# Mutating a nanobody against phospholipase A2 inhibitor CNF

The target was phospholipase A2 inhibitor CNF from Crotalus durissus terrificus.

Target sequence: RSCDFCHNIGKDCDGYEEECSSPEDVCGKVLLEISSASLSVRTVHKNCFSSSICKLGQFDVNIGHHSYIRGRINCCEKELCEDQPFPGLPLSKPNGYYCPGAIGLFTKDSTEYEAICKGTETKCINIVGHRYEQFPGDISYNLKGCVSSCPLLSLSNATFEQNRNYLEKVECKDAIRLASL

Starting nanobody, numbered sequentially along the chain: EVQLLESGGGLVQPGGSLRLSCAASGFEDLWFYMSWVRQAPGKGPEWVSGISYFVDLTYYADSVKGRFTISRDNSKNTLYLQMNSLRAEDTAVYYCAKAFGFIFFFSGDLYRGQGTLVTVSS

Predicted complex (target, then binder):
């Protein structure tokens, strides 16, 4: 199967067509948003995706510091993937729970801080992985924060993105109650 | 378009200091992760330090922790690496690089400059 390959800042990109490395992969379009109180950036990525990635559909991670990482995944057969609206951030209030927060690149261990959970966020996610690039090589990363459900668990110890990404660990636990004591 | 230009390398004696600069253009630096990567002769690239503009955090490899300091000046679109207590092992070409974003699905291009040579020798 041939799919479009591109990435850009914004909601769409133009690129080139290439064969998928796995015959079971489908074409897809991922919109990512990284946002804080002062800045919001959206990116788009078109590639070949496995059914596991397609079934994820979306994820929203509250990383603390009034910041979020959100993704919307739309997989399609042979046609150009239909744009899905990427909604604005939901209005949510602190819900009495917290999780360890962390975001790190080039390290598996980042200084943890307290991420205040909001709305329906009652779980803590801990993600450790690797992205392989020609330069500088193996890039370790980690991410911790509050989630409403436990996305990505099915991808623990899996490779994806044409073997450029390895998700070493995905863990999900109940969030911690702030009102304790 | 992203362009990165490193400067400030040179010859320095052990125990000395240097400050490297990286002039960046083409992106808002506040939403990208920027880093310093070095490559010694005959060796592969080694990540040195990074700064996340989005969450305002800094990171260091164990080999440089306590000796090197990464910083930025947003008004000049410039990334710095202050290198103190330099050792012979720090001899390398130093590159400023755009780090990959939030890694699951962001396939950022790897951007780097030509590099600046740091030689630590008596």

All structures and binding outcomes here were predicted by computation, and none came from an experiment.

## Trial 1: V to L at position 55

The first mutation was V to L at position 55 in the binder's CDR2, where valine rested against target I103. The variant was predicted to bind slightly more tightly and became the template. Leucine kept the same partner, while binder L30 gained contact with target L39. The longer side chain may have fitted the hydrophobic surface a little better.

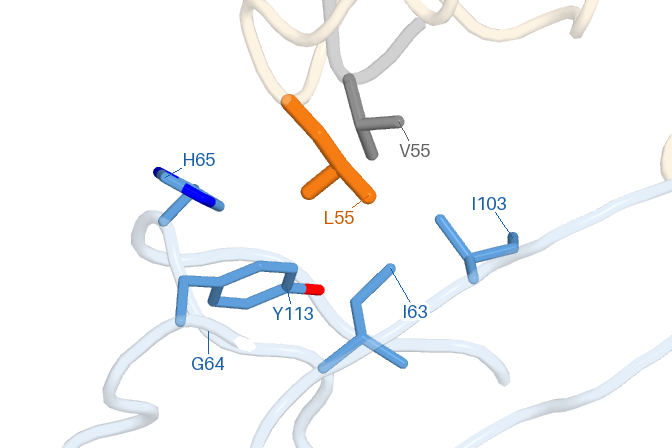
V to L at position 55, with the old side chain gray, the new one orange and target residues, including I63, H65 and I103, blue. Dashes in these pictures mark polar contacts in a single prediction; the description keeps to bonds found in a majority of the models.

## Trial 2: F to H at position 100, S to Y at position 107

In CDR3, binder F100 lay against target H7, N8 and I9, while S107 only grazed target H45, R131 and E161. Mutating both left predicted binding about the same, and the template was kept. In a shifted pose, histidine retained only target I9, whereas tyrosine reached target V30, H45, N47, F49 and E161. Gains at one site may have offset losses at the other.

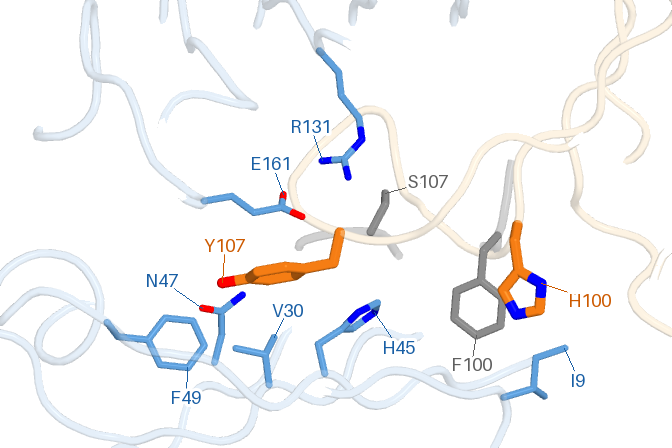
S to Y at position 107 and F to H at position 100, with target I9, H45, F49 and E161.

## Trial 3: F to P at position 102

Proline replaced a CDR3 ring that touched target L32 and I34. The variant performed much like the template in silico and was set aside. P102 met target T43 instead, and binder Y59 gained target L105 and T107, possibly compensating for the lost hydrophobic contacts.

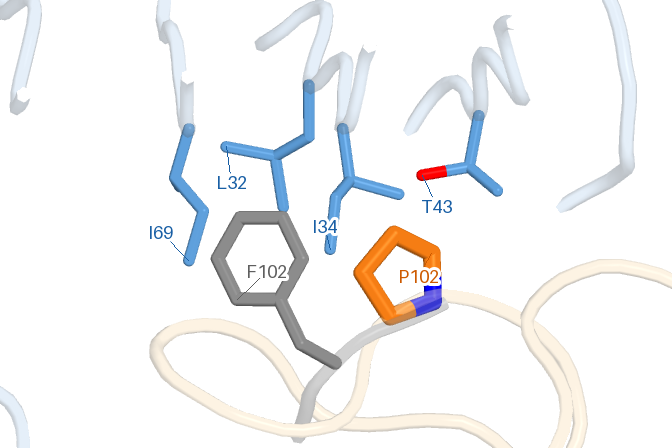
F to P at position 102, with target L32, I34 and T43.

## Trial 4: F to T at position 105, Y to L at position 111

Binder F105 sat among target F59, L152, F160 and L167, while Y111, also in CDR3, had no lasting partner. The two mutations made little difference to predicted binding and were not kept. T105 touched target V30 and formed a backbone hydrogen bond to target H45, perhaps making up for the missing ring. L111 remained without a steady contact.

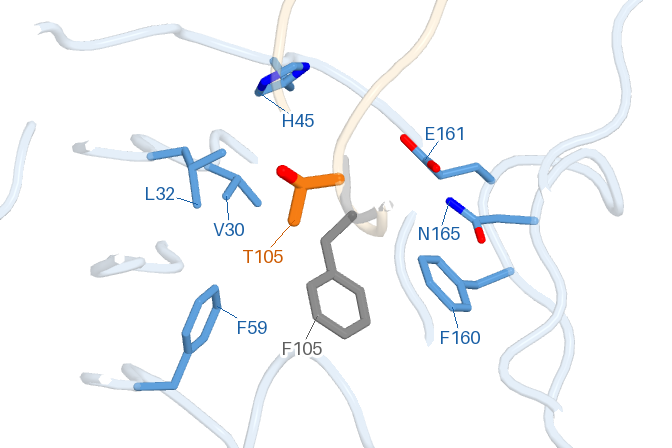
F to T at position 105, with target V30, H45, F59 and F160.

## Trial 5: L to Y at position 30, F to Y at position 104

L30 in CDR1 touched target L39. F104 in CDR3 contacted target I69, Y141 and L143, with backbone hydrogen bonds to target Y141 and N165. With tyrosine at both positions, computed binding was essentially unchanged, so the template stayed. The pose moved, placing Y30 against target L39 and V41, and Y104 against target L105 and Y141. The interface apparently accommodated the tyrosines without profiting from them.

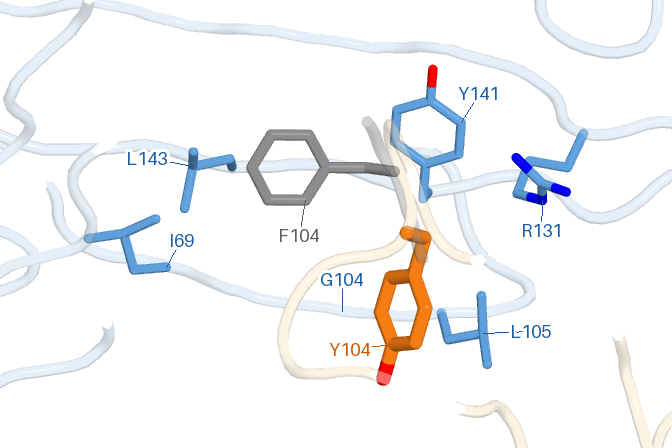
F to Y at position 104, with target I69, L105, Y141 and L143.

## Trial 6: L to F at position 55

This mutation enlarged the CDR2 leucine that leaned on target I103. It came out about level with the template in silico and was not adopted. Phenylalanine spanned target I34, I63 and I103, but the pose shifted and binder Y33 lost its hydrogen bond to the backbone of target L105. Such losses may have cancelled the broader packing.

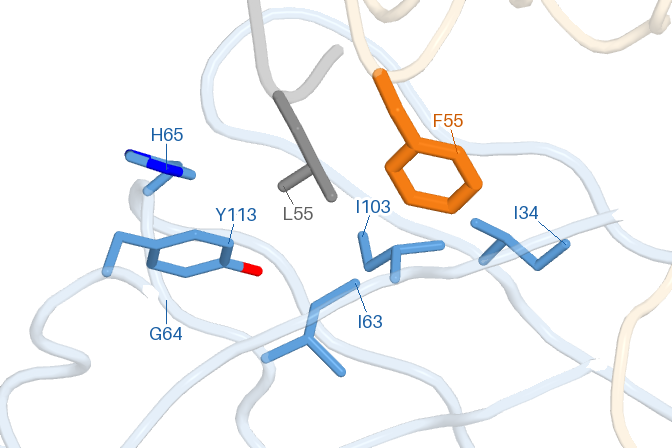
L to F at position 55, with target I34, I63 and I103.

## Trial 7: F to T at position 100, F to L at position 106

Two CDR3 rings were replaced. Binder F100 had covered target H7, N8 and I9, and binder F106 had met target V30, L32, H45 and F49. Predicted binding hardly moved, and the template stood. T100 hydrogen-bonded to target H7. L106 kept the old packing partners except F49, and its backbone hydrogen bond switched from target H45 to R131. Smaller residues seemed able to stand in for these rings.

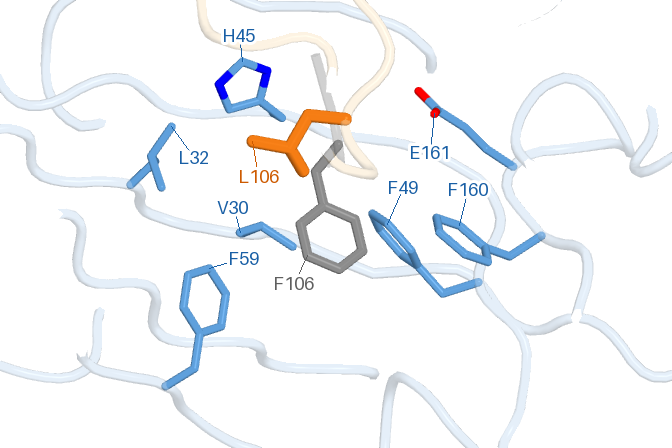
F to L at position 106, with target V30, L32, H45 and F49.

## Trial 8: F to L at position 27, F to S at position 104

F27 in CDR1 had no consistent contact in the template, whereas F104 in CDR3 lay against target I69, Y141 and L143. The double mutant slightly underperformed in silico and was dropped. L27 found no partner either, and S104 touched only target L32, without the former backbone hydrogen bonds. Losing nonpolar surface at 104 was a plausible cause, although neither mutation was tested alone.

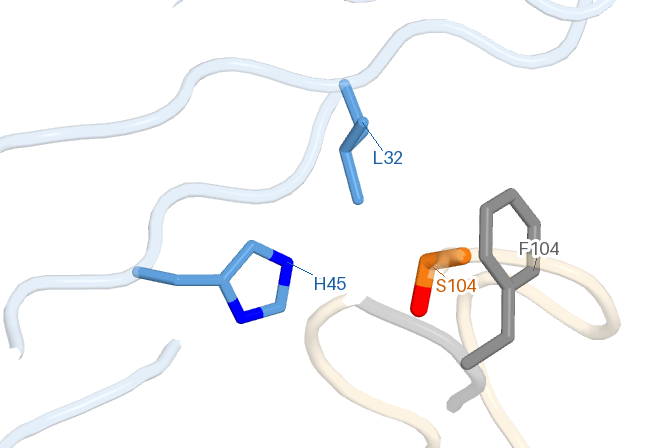
F to S at position 104, with target L32 and H45 and the old binder laid onto the new pose.

## Trial 9: W to R at position 31, L to F at position 55, I to F at position 103

One residue changed in each CDR. Binder W31 had touched target V41, binder L55 target I103, and binder I103 target L105 and R131. Together, the mutations were predicted to make the nanobody bind slightly more tightly, and all three entered the template.

R31 lay along target L39 and V41, F55 bridged target I34, I63 and I103, and binder F103 rested on target L105. Because F55 alone had made no clear difference, the gain probably required at least one of its companions.

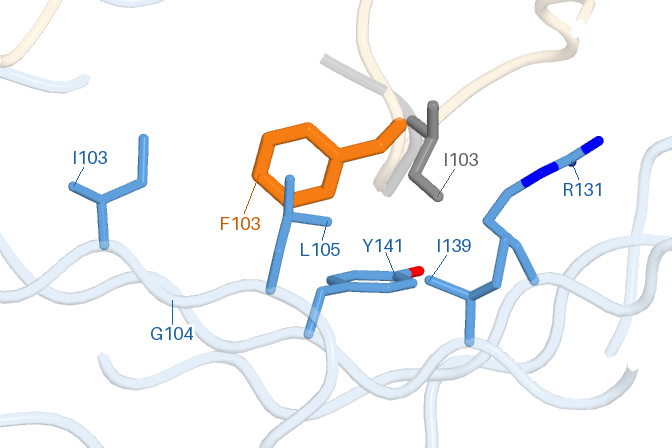
I to F at binder position 103, with target L105, R131 and I139.

## Trial 10: D to W at position 29, F to I at position 32, F to M at position 54

In CDR1, D29 touched target I9, and F32 touched target I9 and V41. F54 in CDR2 covered target I34, S35 and L39. The triple mutant was predicted to bind more weakly and was discarded.

W29 kept target I9, I32 kept only target V41, and M54 added target S36. The pose shifted, and binder F100 lost target I9. The rings at 32 and 54 may have helped seat the loops, but the three effects could not be separated.

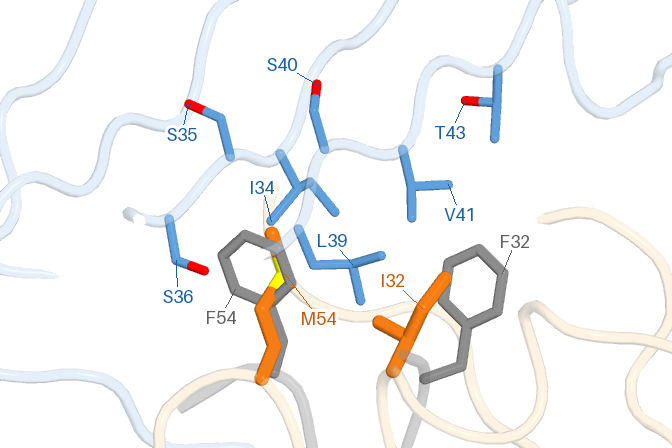
F to M at position 54 and F to I at position 32, with target I34, S35, L39 and V41.

## Trial 11: F to P at position 104, D to E at position 109

In this template's CDR3, F104 contacted target I103 and Y141, with backbone hydrogen bonds to target Y141 and N165. Binder D109 touched and hydrogen-bonded to target H7. The variant outperformed the template in silico and replaced it.

P104 nestled among target F106, R131, I139 and Y141, and its backbone hydrogen-bonded to that arginine. E109 still touched target H7 but lost the hydrogen bonds. Proline restricts the backbone while offering a nonpolar ring, so it may have held the loop in a suitable shape, though glutamate could also have contributed.

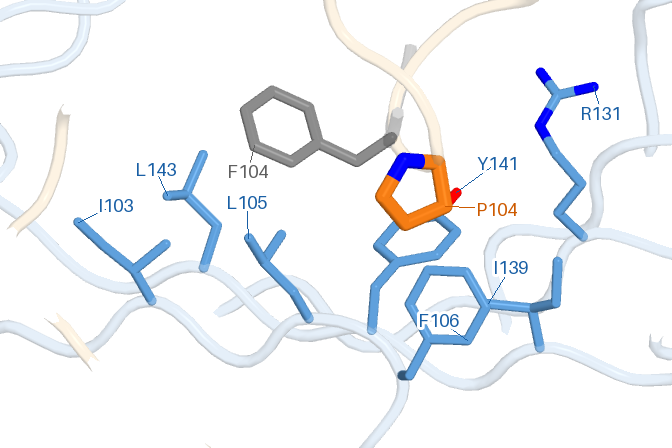
F to P at position 104, with target F106, R131, I139 and Y141.

## Trial 12: S to L at position 107

By now, S107 in CDR3 hydrogen-bonded to target E161 through both backbone and side chain. With leucine there, the nanobody was predicted to bind more weakly, so serine stayed. L107 met target L105 and I139 instead, and binder P104 lost its packing against target R131. The new hydrophobic contacts apparently did not repay the loss of the bonds to glutamate.

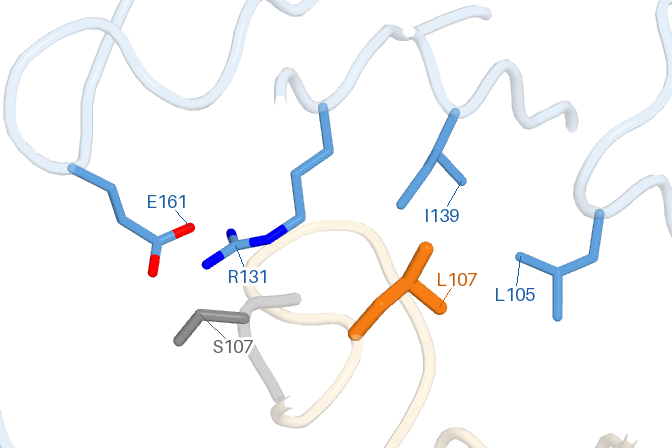
S to L at position 107, with target L105, I139 and E161.

## Trial 13: L to I at position 110

L110 in CDR3 sat against target F135 and P136. Its isoleucine variant probably underperformed in silico and was not retained. I110 had the same partners, so local contacts offered no explanation. Farther away, contacts rearranged, with binder F54 losing target S35 and binder Y59 losing target L105.

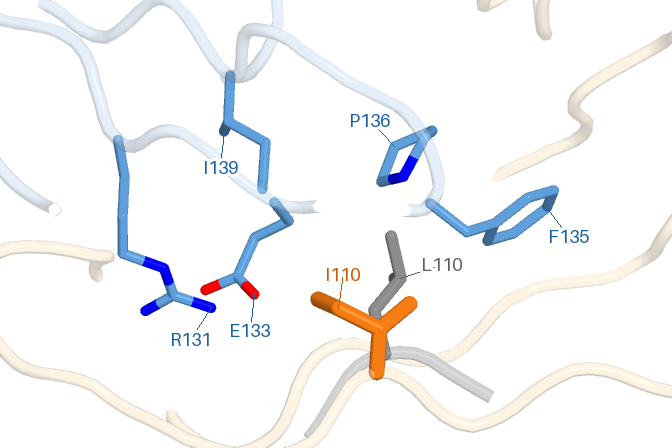
L to I at position 110, with target F135 and P136.

## Trial 14: F to I at position 54, S to P at position 107

F54 in CDR2 lay on target I34, S35 and L39, and S107 in CDR3 bonded to target E161. Replacing both gave a design that underperformed in silico, leaving the template in place. In a shifted pose, I54 kept its partners and added target S36 and S40. P107 touched target H7 and H45, with backbone hydrogen bonds to target R131 and R164. Losing the E161 bonds may again have been costly, but removing the ring could also have mattered.

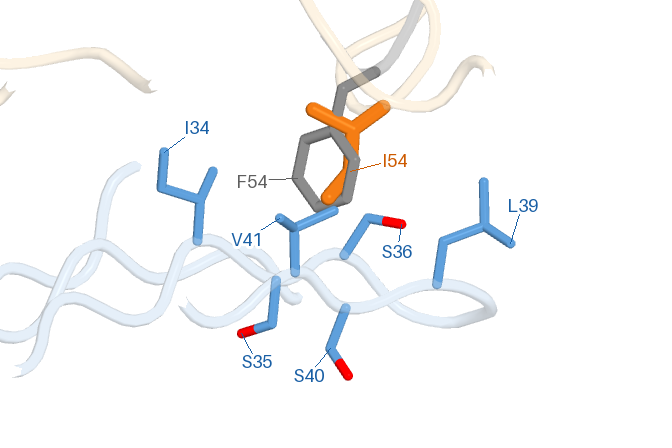
F to I at position 54, with target I34, S35, S36 and L39.

## The final design

The best design came from trial 11: EVQLLESGGGLVQPGGSLRLSCAASGFEDLRFYMSWVRQAPGKGPEWVSGISYFFDLTYYADSVKGRFTISRDNSKNTLYLQMNSLRAEDTAVYYCAKAFGFFPFFSGELYRGQGTLVTVSS

It carried W to R at position 31, V to F at position 55, I to F at position 103, F to P at position 104 and D to E at position 109. It was predicted to bind far more tightly than the start, with moderate confidence in the modelled interface.

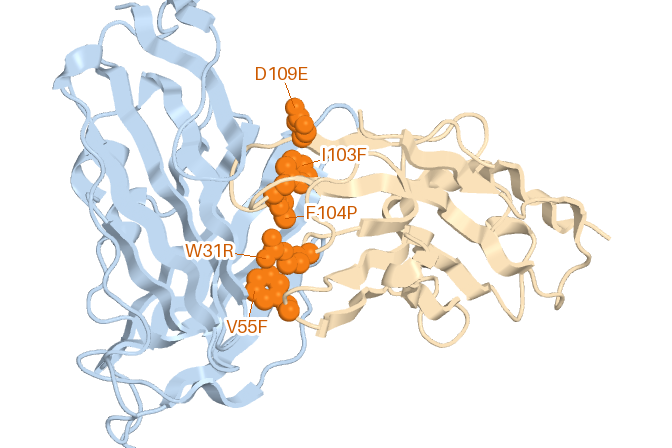
The final complex, with the target pale blue, the binder pale orange and side chains that differ from the start as orange spheres.

## What this target wants from a binder

The predictions favored a broad, largely hydrophobic interface. Binder F54 and F55 covered the surface around target I34, while binder Y33, W47 and Y59 met the target stretch from I103 to T107. Binder V37, P45, Y95, L110 and R112 surrounded target F135. In CDR3, the favored combination had an aromatic ring at 103, proline at 104 beside target R131 and Y141, and a small hydrogen-bonding serine at 107 facing target E161. R31, F103, P104 and E109 were supported only as parts of combined mutations.

The binder's rings at 100, 102, 105 and 106 were replaceable in an earlier template, though without benefit. The predictions argued against nonpolar residues at 107 once serine engaged target E161, and probably against isoleucine at 110. They also disfavored combinations that removed the rings at 32 or 54 and, slightly, one that put serine at 104.